# Substitutions in a minibinder against an archaeal Roadblock/LAMTOR2 domain protein

The target, an archaeal Roadblock/LAMTOR2 domain-containing protein: MKPFFQEFCDKVITLDKSIRFAGIADEDGKLMATAERKGLKPLLNPEERAQYAITAATRQYTRLRWEYLLGRINYAMSHYAKLIRATIPIADENSRLSYVLLLSFDVDGENVHNVIMKKIIPLVRKNMGKFLEEHTRTNP

The starting minibinder, 82 residues long: GASERERNRREAERLALEMRRVSLESDSDQEVVDETVRLVPGEAFDDFMEFPADYLEEHAGEFTIPELYLLARVFRKFVEAR

Predicted complex (target, then binder):
Amino acid sequence: MKPFFQEFCDKVITLDKSIRFAGIADEDGKLMATAERKGLKPLLNPEERAQYAITAATRQYTRLRWEYLLGRINYAMSHYAKLIRATIPIADENSRLSYVLLLSFDVDGENVHNVIMKKIIPLVRKNMGKFLEEHTRTNP
Amino acid sequence: GASERERNRREAERLALEMRRVSLESDSDQEVVDETVRLVPGEAFDDFMEFPADYLEEHAGEFTIPELYLLARVFRKFVEAR
Repeated sequence: MKPFFQEFCDKVITLDKSIRFAGIADEDGKLMATAERKGLKPLLNPEERAQYAITAATRQYTRLRWEYLLGRINYAMSHYAKLIRATIPIADENSRLSYVLLLSFDVDGENVHNVIMKKIIPLVRKNMGKFLEEHTRTNP
Repeated sequence: GASERERNRREAERLALEMRRVSLESDSDQEVVDETVRLVPGEAFDDFMEFPADYLEEHAGEFTIPELYLLARVFRKFVEAR
């Protein structure tokens, strides 16, 4: 796997103290890179993480079909009693999924919406060219 | 009974033909078609296609990781083919 995905995940982890996990999966749910908060014991074992990545990527397809009407998706969030999860699709101009950014937050994190919208999404947008170049390189 | 078994067989045949239609650009995916019919036979395929992410999440323990990848790719191919 290439340094870009890992560098991106490592950067995302540093953006806010509430971020527990950042991962990038491709359009089939294959994990390209992951980063976790230092000292954190993962809640999911590797098999559970793979299962989650696959279902999370698959779920984006049902959401992306509405972009023609509703505009570009920013993120989706699931708020559990013990964890906040979020996904950000990384799609081309035709709403075709290239990657999905997988995120987990402390449940008591303040302003998780603002962290996503003001810190994480700008970083994704800044790197869109690199994401799409990587996808084209591996899917000619 | 017998009529239900025959209806399920006809539904499996129709599904196999639909999968081959959406796979034409990727060519010769008979193994993928056969495996999909085995993994999500009959009405299960309809449930999967209607709510694919929920289906995969609810049934993840019934499949190996490679089987989950196969099913996720099948759905993506249908979406991309329309």

None of these binders was made or assayed; structures and outcomes alike were computed.

The site ran along a helical face of the target, where Ile54, Thr58, Tyr61 and Thr62 offered packing surface, bordered by basic Arg59 and a loop carrying acidic Glu27 and Asp28. Binder helix 3 lay against the threonines and paired its Asp54 and Glu57 with target Arg59. Helix 4 covered target Ile54 and Tyr61 and paired its Arg73 and Arg76 with target Asp28.

## Trial 1: Lys77Leu

Binder Lys77, on helix 4, had no steady contact with the target. With leucine there, the complex was predicted to weaken, and the starting design remained the current lead. Leu77 found no partner either, while binder Pro52 lost its packing on target Thr62. The contacts did not explain how the two were connected.

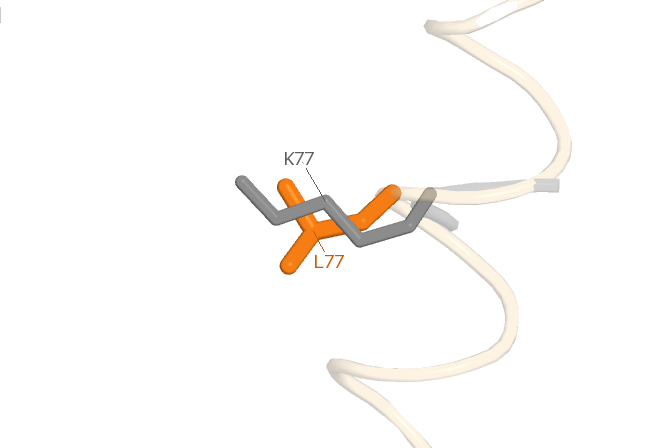
Lys77Leu, with no target residue near enough to draw; close-ups show the old side chain gray, the new one orange and target residues blue. In every panel, a dashed line is a polar contact in that particular model; the description keeps to bonds found in a majority of the models.

## Trial 2: Leu68Ile/Ala72Gln

On helix 4, Leu68 rested on target Ile54, and Ala72 grazed target Asp28, Ile54 and Thr58. For this variant, predicted binding deteriorated sharply, and it was dropped. No reliable bound arrangement emerged. Glutamine may have been too large for the alanine's space, although either substitution could have been responsible.

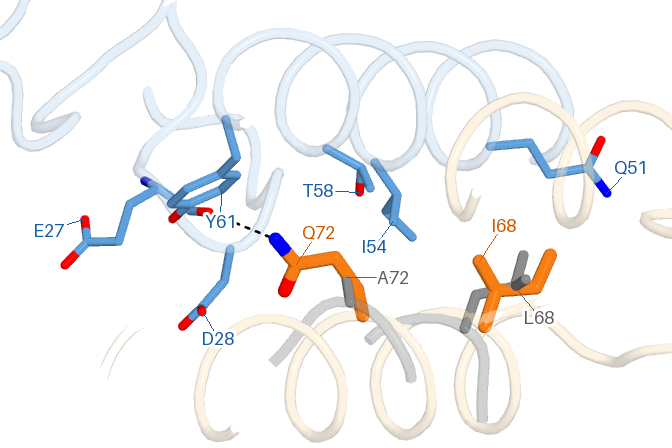
Leu68Ile/Ala72Gln with target Glu27, Asp28, Gln51, Ile54, Thr58 and Tyr61.

## Trial 3: Leu56Thr

Leu56, on helix 3, lay against target Thr58. The computed verdict on threonine was strongly unfavorable, so leucine stayed. The binder could no longer be placed with confidence. A shorter, more polar side chain probably covered the middle of the site poorly, and its β-branching may also have strained the helix.

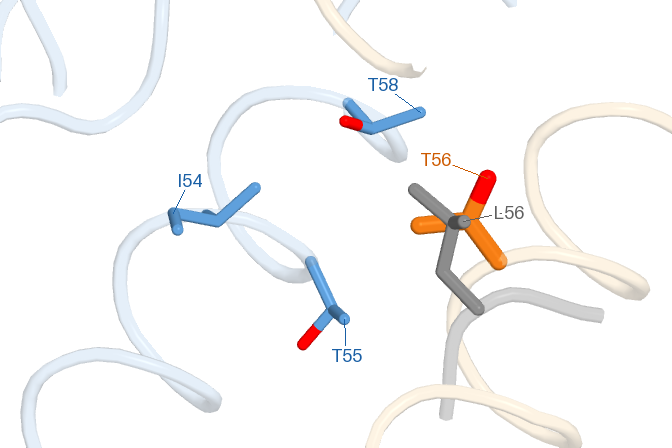
Leu56Thr with target Ile54, Thr55 and Thr58.

## Trial 4: Ala53Val/Arg76Asn

Binder Ala53 sat against target Thr58 and Arg59, while Arg76 touched target Glu27 and Tyr61 and formed a salt bridge with Asp28. The variant was predicted to associate far less readily than the current lead and was discarded. Its position on the target was uncertain. Asparagine lacks arginine's charge and reach, and valine may have crowded a close approach, but these effects were not separated.

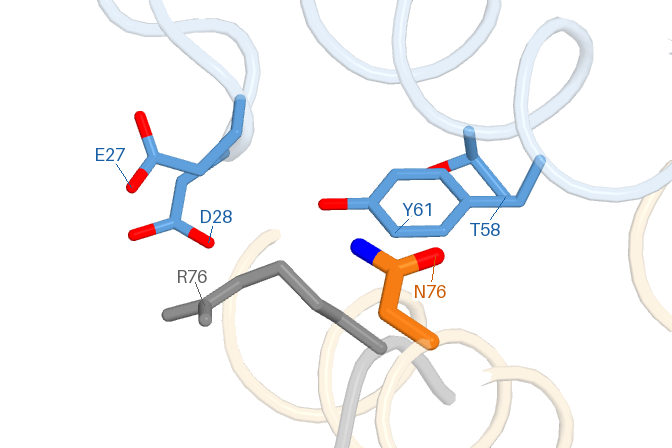
Arg76Asn with target Glu27, Asp28, Thr58 and Tyr61.

## Trial 5: Gly61Asp

Binder Gly61, on helix 3, made no lasting target contact. For modelled binding, aspartate was beneficial, and this variant became the current lead. Asp61 hydrogen-bonded to target Gln51, although binder Pro52 left target Thr62. The new bond may have helped, as may replacing a flexible glycine in a helix.

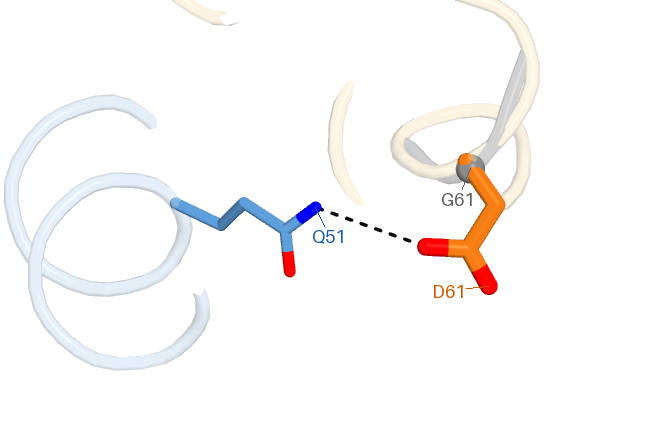
Gly61Asp with target Gln51.

## Trial 6: Glu80Tyr

Glu80, on helix 4, lay against target Arg96 and made a backbone hydrogen bond with it. In the presence of tyrosine, predicted binding appeared essentially unaffected, and the substitution was not kept. Tyr80 packed against target Tyr61 and Arg96 and hydrogen-bonded to the backbone of Leu97. These contacts perhaps only made up for what glutamate had offered beside an arginine.

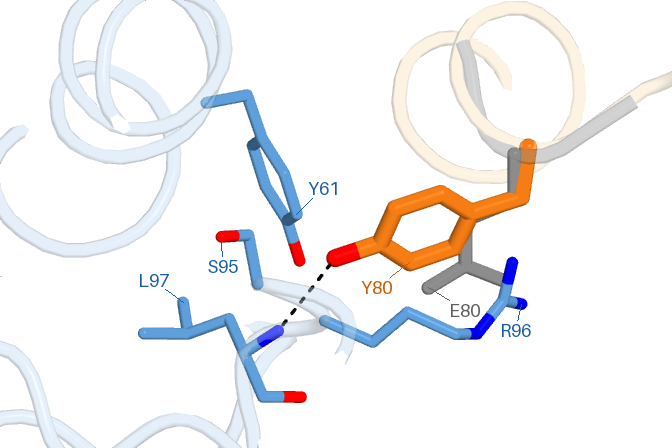
Glu80Tyr with target Tyr61, Ser95, Arg96 and Leu97.

## Trial 7: Ala53Asp/Glu80Pro

Binder Ala53 touched target Thr58 and Arg59, and Glu80 engaged target Arg96. Owing to the paired substitutions, the modelled complex weakened greatly, and neither was retained. There was no dependable structure to inspect. Proline could have disrupted helix 4, and aspartate may have fitted poorly in a tight spot despite the nearby positive charge.

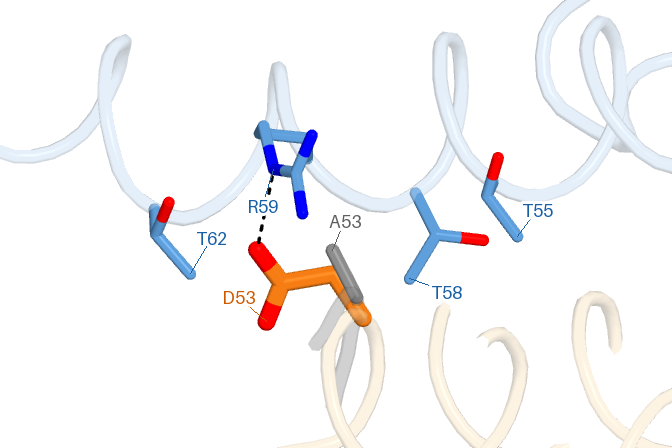
Ala53Asp with target Thr55, Thr58, Arg59 and Thr62.

## Trial 8: Pro52Phe/Glu80Tyr

Pro52, on helix 3, rested on target Thr58, and Glu80 still met target Arg96. For this variant, predicted binding improved greatly, making it the current lead.

Tyr80 again reached target Tyr61, Arg96 and the Leu97 backbone, whereas Phe52 only brushed target Thr58. Elsewhere on helix 3, Asp46 gained a salt bridge to target Arg65, and Met49 settled onto target Tyr61 and Thr62. Binder Ala53 lost target Thr58, and Asp61 lost its bond to target Gln51. Since Glu80Tyr alone had been neutral, Pro52Phe made the difference, by itself or together with the tyrosine. Removing proline plausibly let helix 3 seat itself better, which may have mattered more than the added ring.

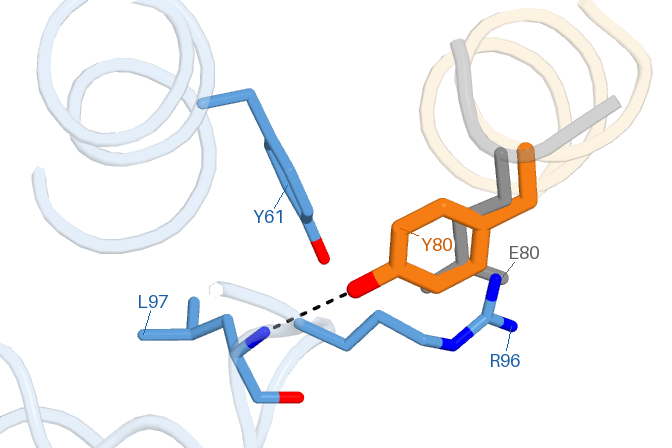
Glu80Tyr with target Tyr61, Arg96 and Leu97.

## Trial 9: Arg20Ile/Tyr69Gln

Arg20, on helix 1, had no steady target partner; Tyr69, on helix 4, lay against target Lys30 and Ile54. The computed verdict was neutral, and the current lead stood. Ile20 made no contact, and Gln69 kept only target Ile54. Binder Phe52 and Arg73 gained packing on target Thr58 and Asp28, respectively, while Leu56 left target Thr55 and Thr58. Gains and losses may have cancelled.

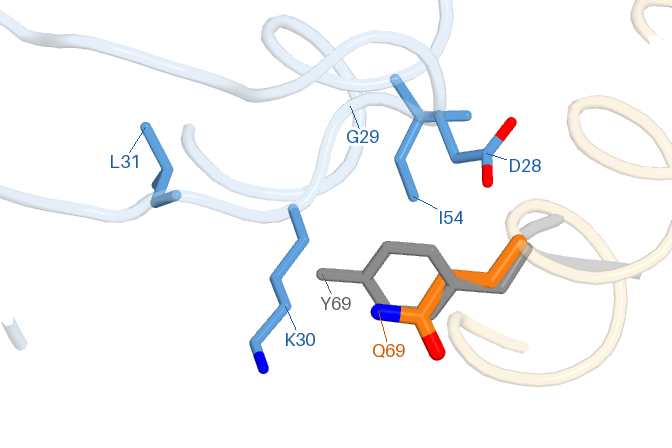
Tyr69Gln with target Asp28, Gly29, Lys30, Leu31 and Ile54.

## Trial 10: Met49Leu/Tyr80Arg

Binder Met49 covered target Tyr61 and Thr62, and Tyr80 met target Tyr61, Arg96 and Leu97. The variant was expected to associate less readily than the current lead and was set aside. Leu49 only skimmed target Tyr61, Thr62 and Arg65. Arg80 kept the bond to the target's Leu97 backbone and formed a salt bridge with Glu27, but lost the tyrosine's packing. The new charge pair apparently could not offset thinner coverage of target Tyr61 from both positions.

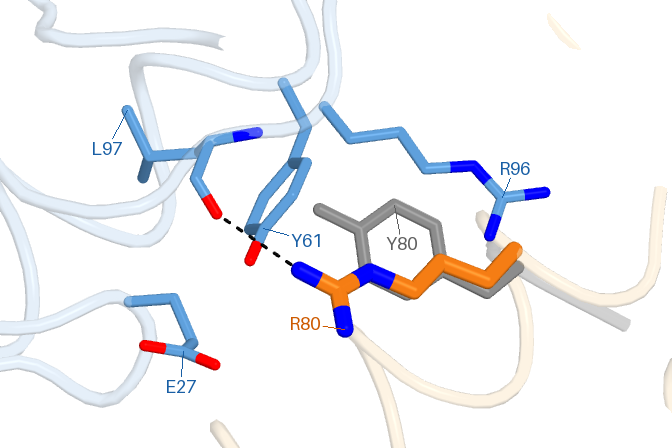
Tyr80Arg with target Glu27, Tyr61, Arg96 and Leu97.

## Trial 11: Tyr69Leu

Binder Tyr69 rested on target Lys30 and Ile54. For predicted binding, leucine was detrimental, so tyrosine stayed. Leu69 kept both partners and added target Asp28, but binder Ile65 lost target Glu47. Since glutamine had been tolerated, albeit alongside Arg20Ile, this position beside a charged loop may prefer a side chain with a polar tip.

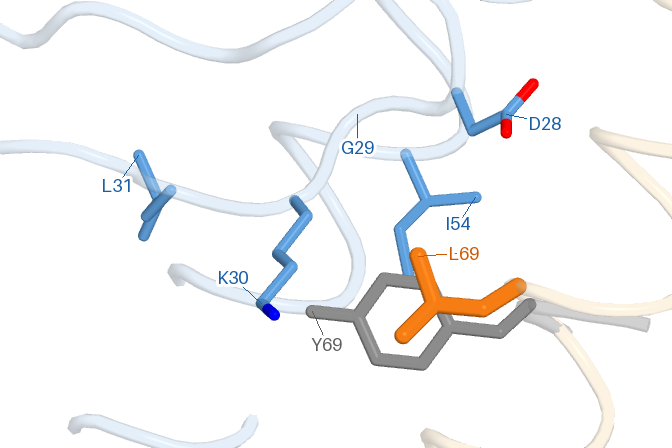
Tyr69Leu with target Asp28, Gly29, Lys30, Leu31 and Ile54.

## Trial 12: Asp46Glu/Ala72Val

Binder Asp46 packed and paired with target Arg65, and Ala72 lightly touched target Asp28, Ile54 and Thr58. With both substitutions present, modelled binding appeared much diminished, and the pair was rejected.

Glu46 kept the salt bridge without the packing, and Val72 pressed on target Asp28 and Thr58. Contacts shifted widely: binder Met49 traded target Tyr61 for Arg65, Ile65 traded target Glu47 for Ile54, Leu56 lost target Thr55, and Tyr69 gained target Asp28. Extra bulk at position 72 may have displaced the binder, consistent with trial 2, though neither trial isolated it.

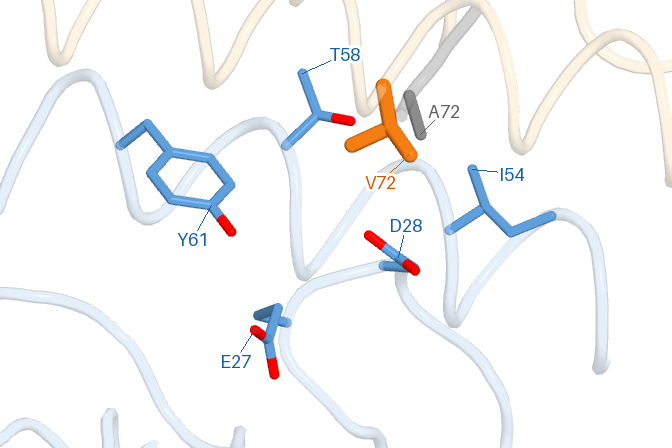
Ala72Val with target Glu27, Asp28, Ile54, Thr58 and Tyr61.

## Trial 13: Leu68Ile/Tyr80Gly

Binder Leu68 touched target Gln51 and Ile54, while Tyr80 engaged target Tyr61, Arg96 and Leu97. Owing to these substitutions, the complex was predicted to weaken severely, and the current lead was kept. Ile68 held only target Ile54, and Gly80 held nothing. Binder Tyr69 and Arg73 gained packing on target Asp28, but Met49 lost both its partners and Glu50 lost its salt bridge to target Arg59. Removing the ring probably hurt, as may β-branching at position 68.

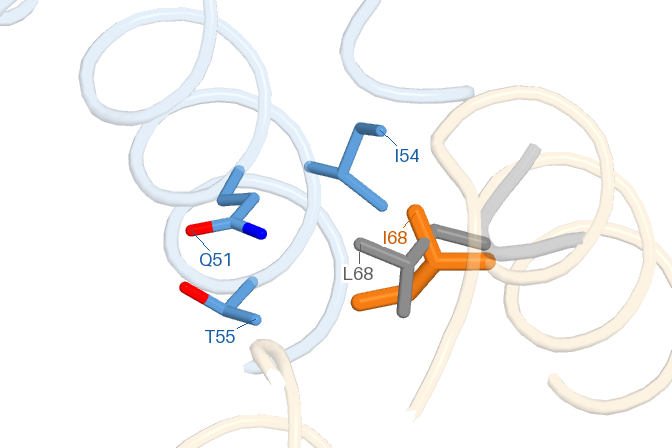
Leu68Ile with target Gln51, Ile54 and Thr55.

## Trial 14: Val37Asn

Val37, on helix 2, made no persistent target contact. For the asparagine variant, computed binding deteriorated, and valine stayed. Asn37 made no contact either, so the interface offered no explanation. A polar residue with low helix propensity might have unsettled the binder's own fold.

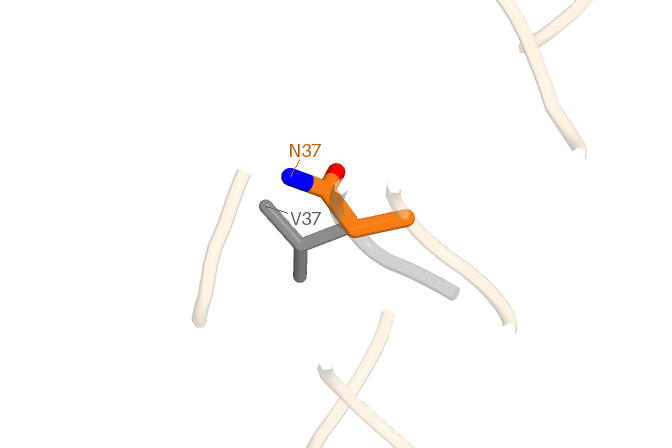
Val37Asn, with no target residue near enough to draw.

## Trial 15: Ala2Glu/Arg20Ile

Neither Ala2, in the binder's N-terminal loop, nor Arg20, on helix 1, steadily touched the target. The prediction was favorable, and the variant became the current lead. Neither new residue engaged the target, but binder Phe52 settled onto target Thr58, as it had in the other trial containing Arg20Ile. An indirect effect of shape or more negative charge was possible, but neither substitution could be credited alone.

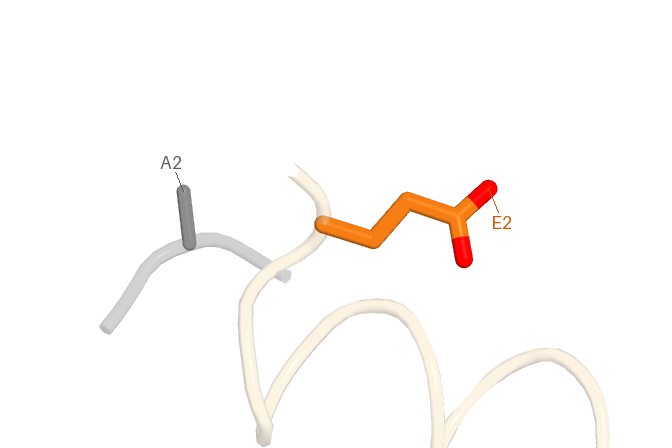
Ala2Glu, with the old binder laid onto the new pose and no target residue near enough to draw.

## Trial 16: Met49Glu/Glu57Gln

Binder Met49 covered target Tyr61 and Thr62; Glu57 touched target Thr55 and formed a salt bridge with Arg59. The variant was predicted to associate less readily than the current lead and was not adopted. Glu49 merely grazed target Thr62 and Arg65, Gln57 kept target Thr55 but lost the bridge, and binder Leu56 left target Thr55. Lost nonpolar packing and lost charge pairing could both have contributed.

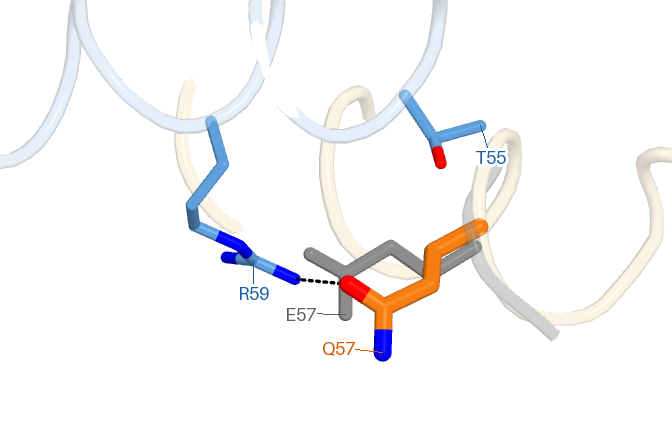
Glu57Gln with target Thr55 and Arg59.

## What this target wants from a binder

The best design came from trial 15 and carried Ala2Glu/Arg20Ile/Pro52Phe/Gly61Asp/Glu80Tyr. It was predicted to bind far better than the starting design, with a confidently modelled interface.

Its sequence: GESERERNRREAERLALEMIRVSLESDSDQEVVDETVRLVPGEAFDDFMEFFADYLEEHADEFTIPELYLLARVFRKFVYAR

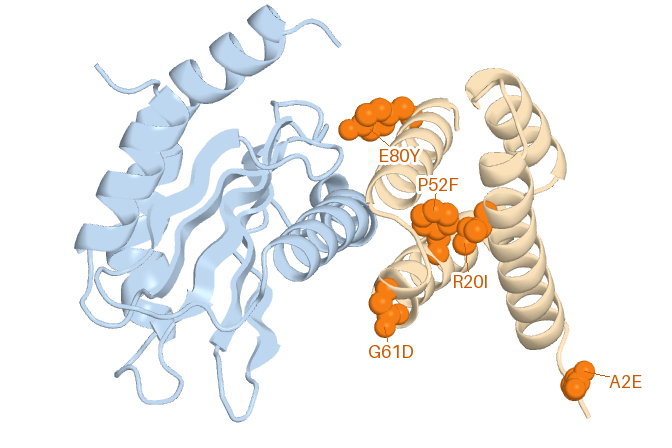
The whole final complex, with the target pale blue, the binder pale orange and side chains that differ from the start as orange spheres.

The predictions favored a largely nonpolar center on binder helices 3 and 4. Met49, Phe75, Val79 and Tyr80 surrounded target Tyr61; Phe52 and Leu56 covered target Thr58; and Leu68 and Tyr69 covered target Ile54. Complementary charges lined the edges, with binder Asp46 facing target Arg65, binder Glu50, Asp54 and Glu57 facing target Arg59, and binder Arg76 facing target Asp28. Helix 3 fared better with aspartate replacing Gly61 and, alongside Tyr80, phenylalanine replacing Pro52.

The predictions disfavored threonine at binder position 56 and leucine at 69. Less certainly, because the substitutions came in pairs, they favored keeping Ala53 and Ala72 small, avoiding isoleucine at 68, and preserving Met49, Glu57, Arg76 and Tyr80. Positions without target contacts also needed care, since both Val37Asn and Lys77Leu reduced predicted binding.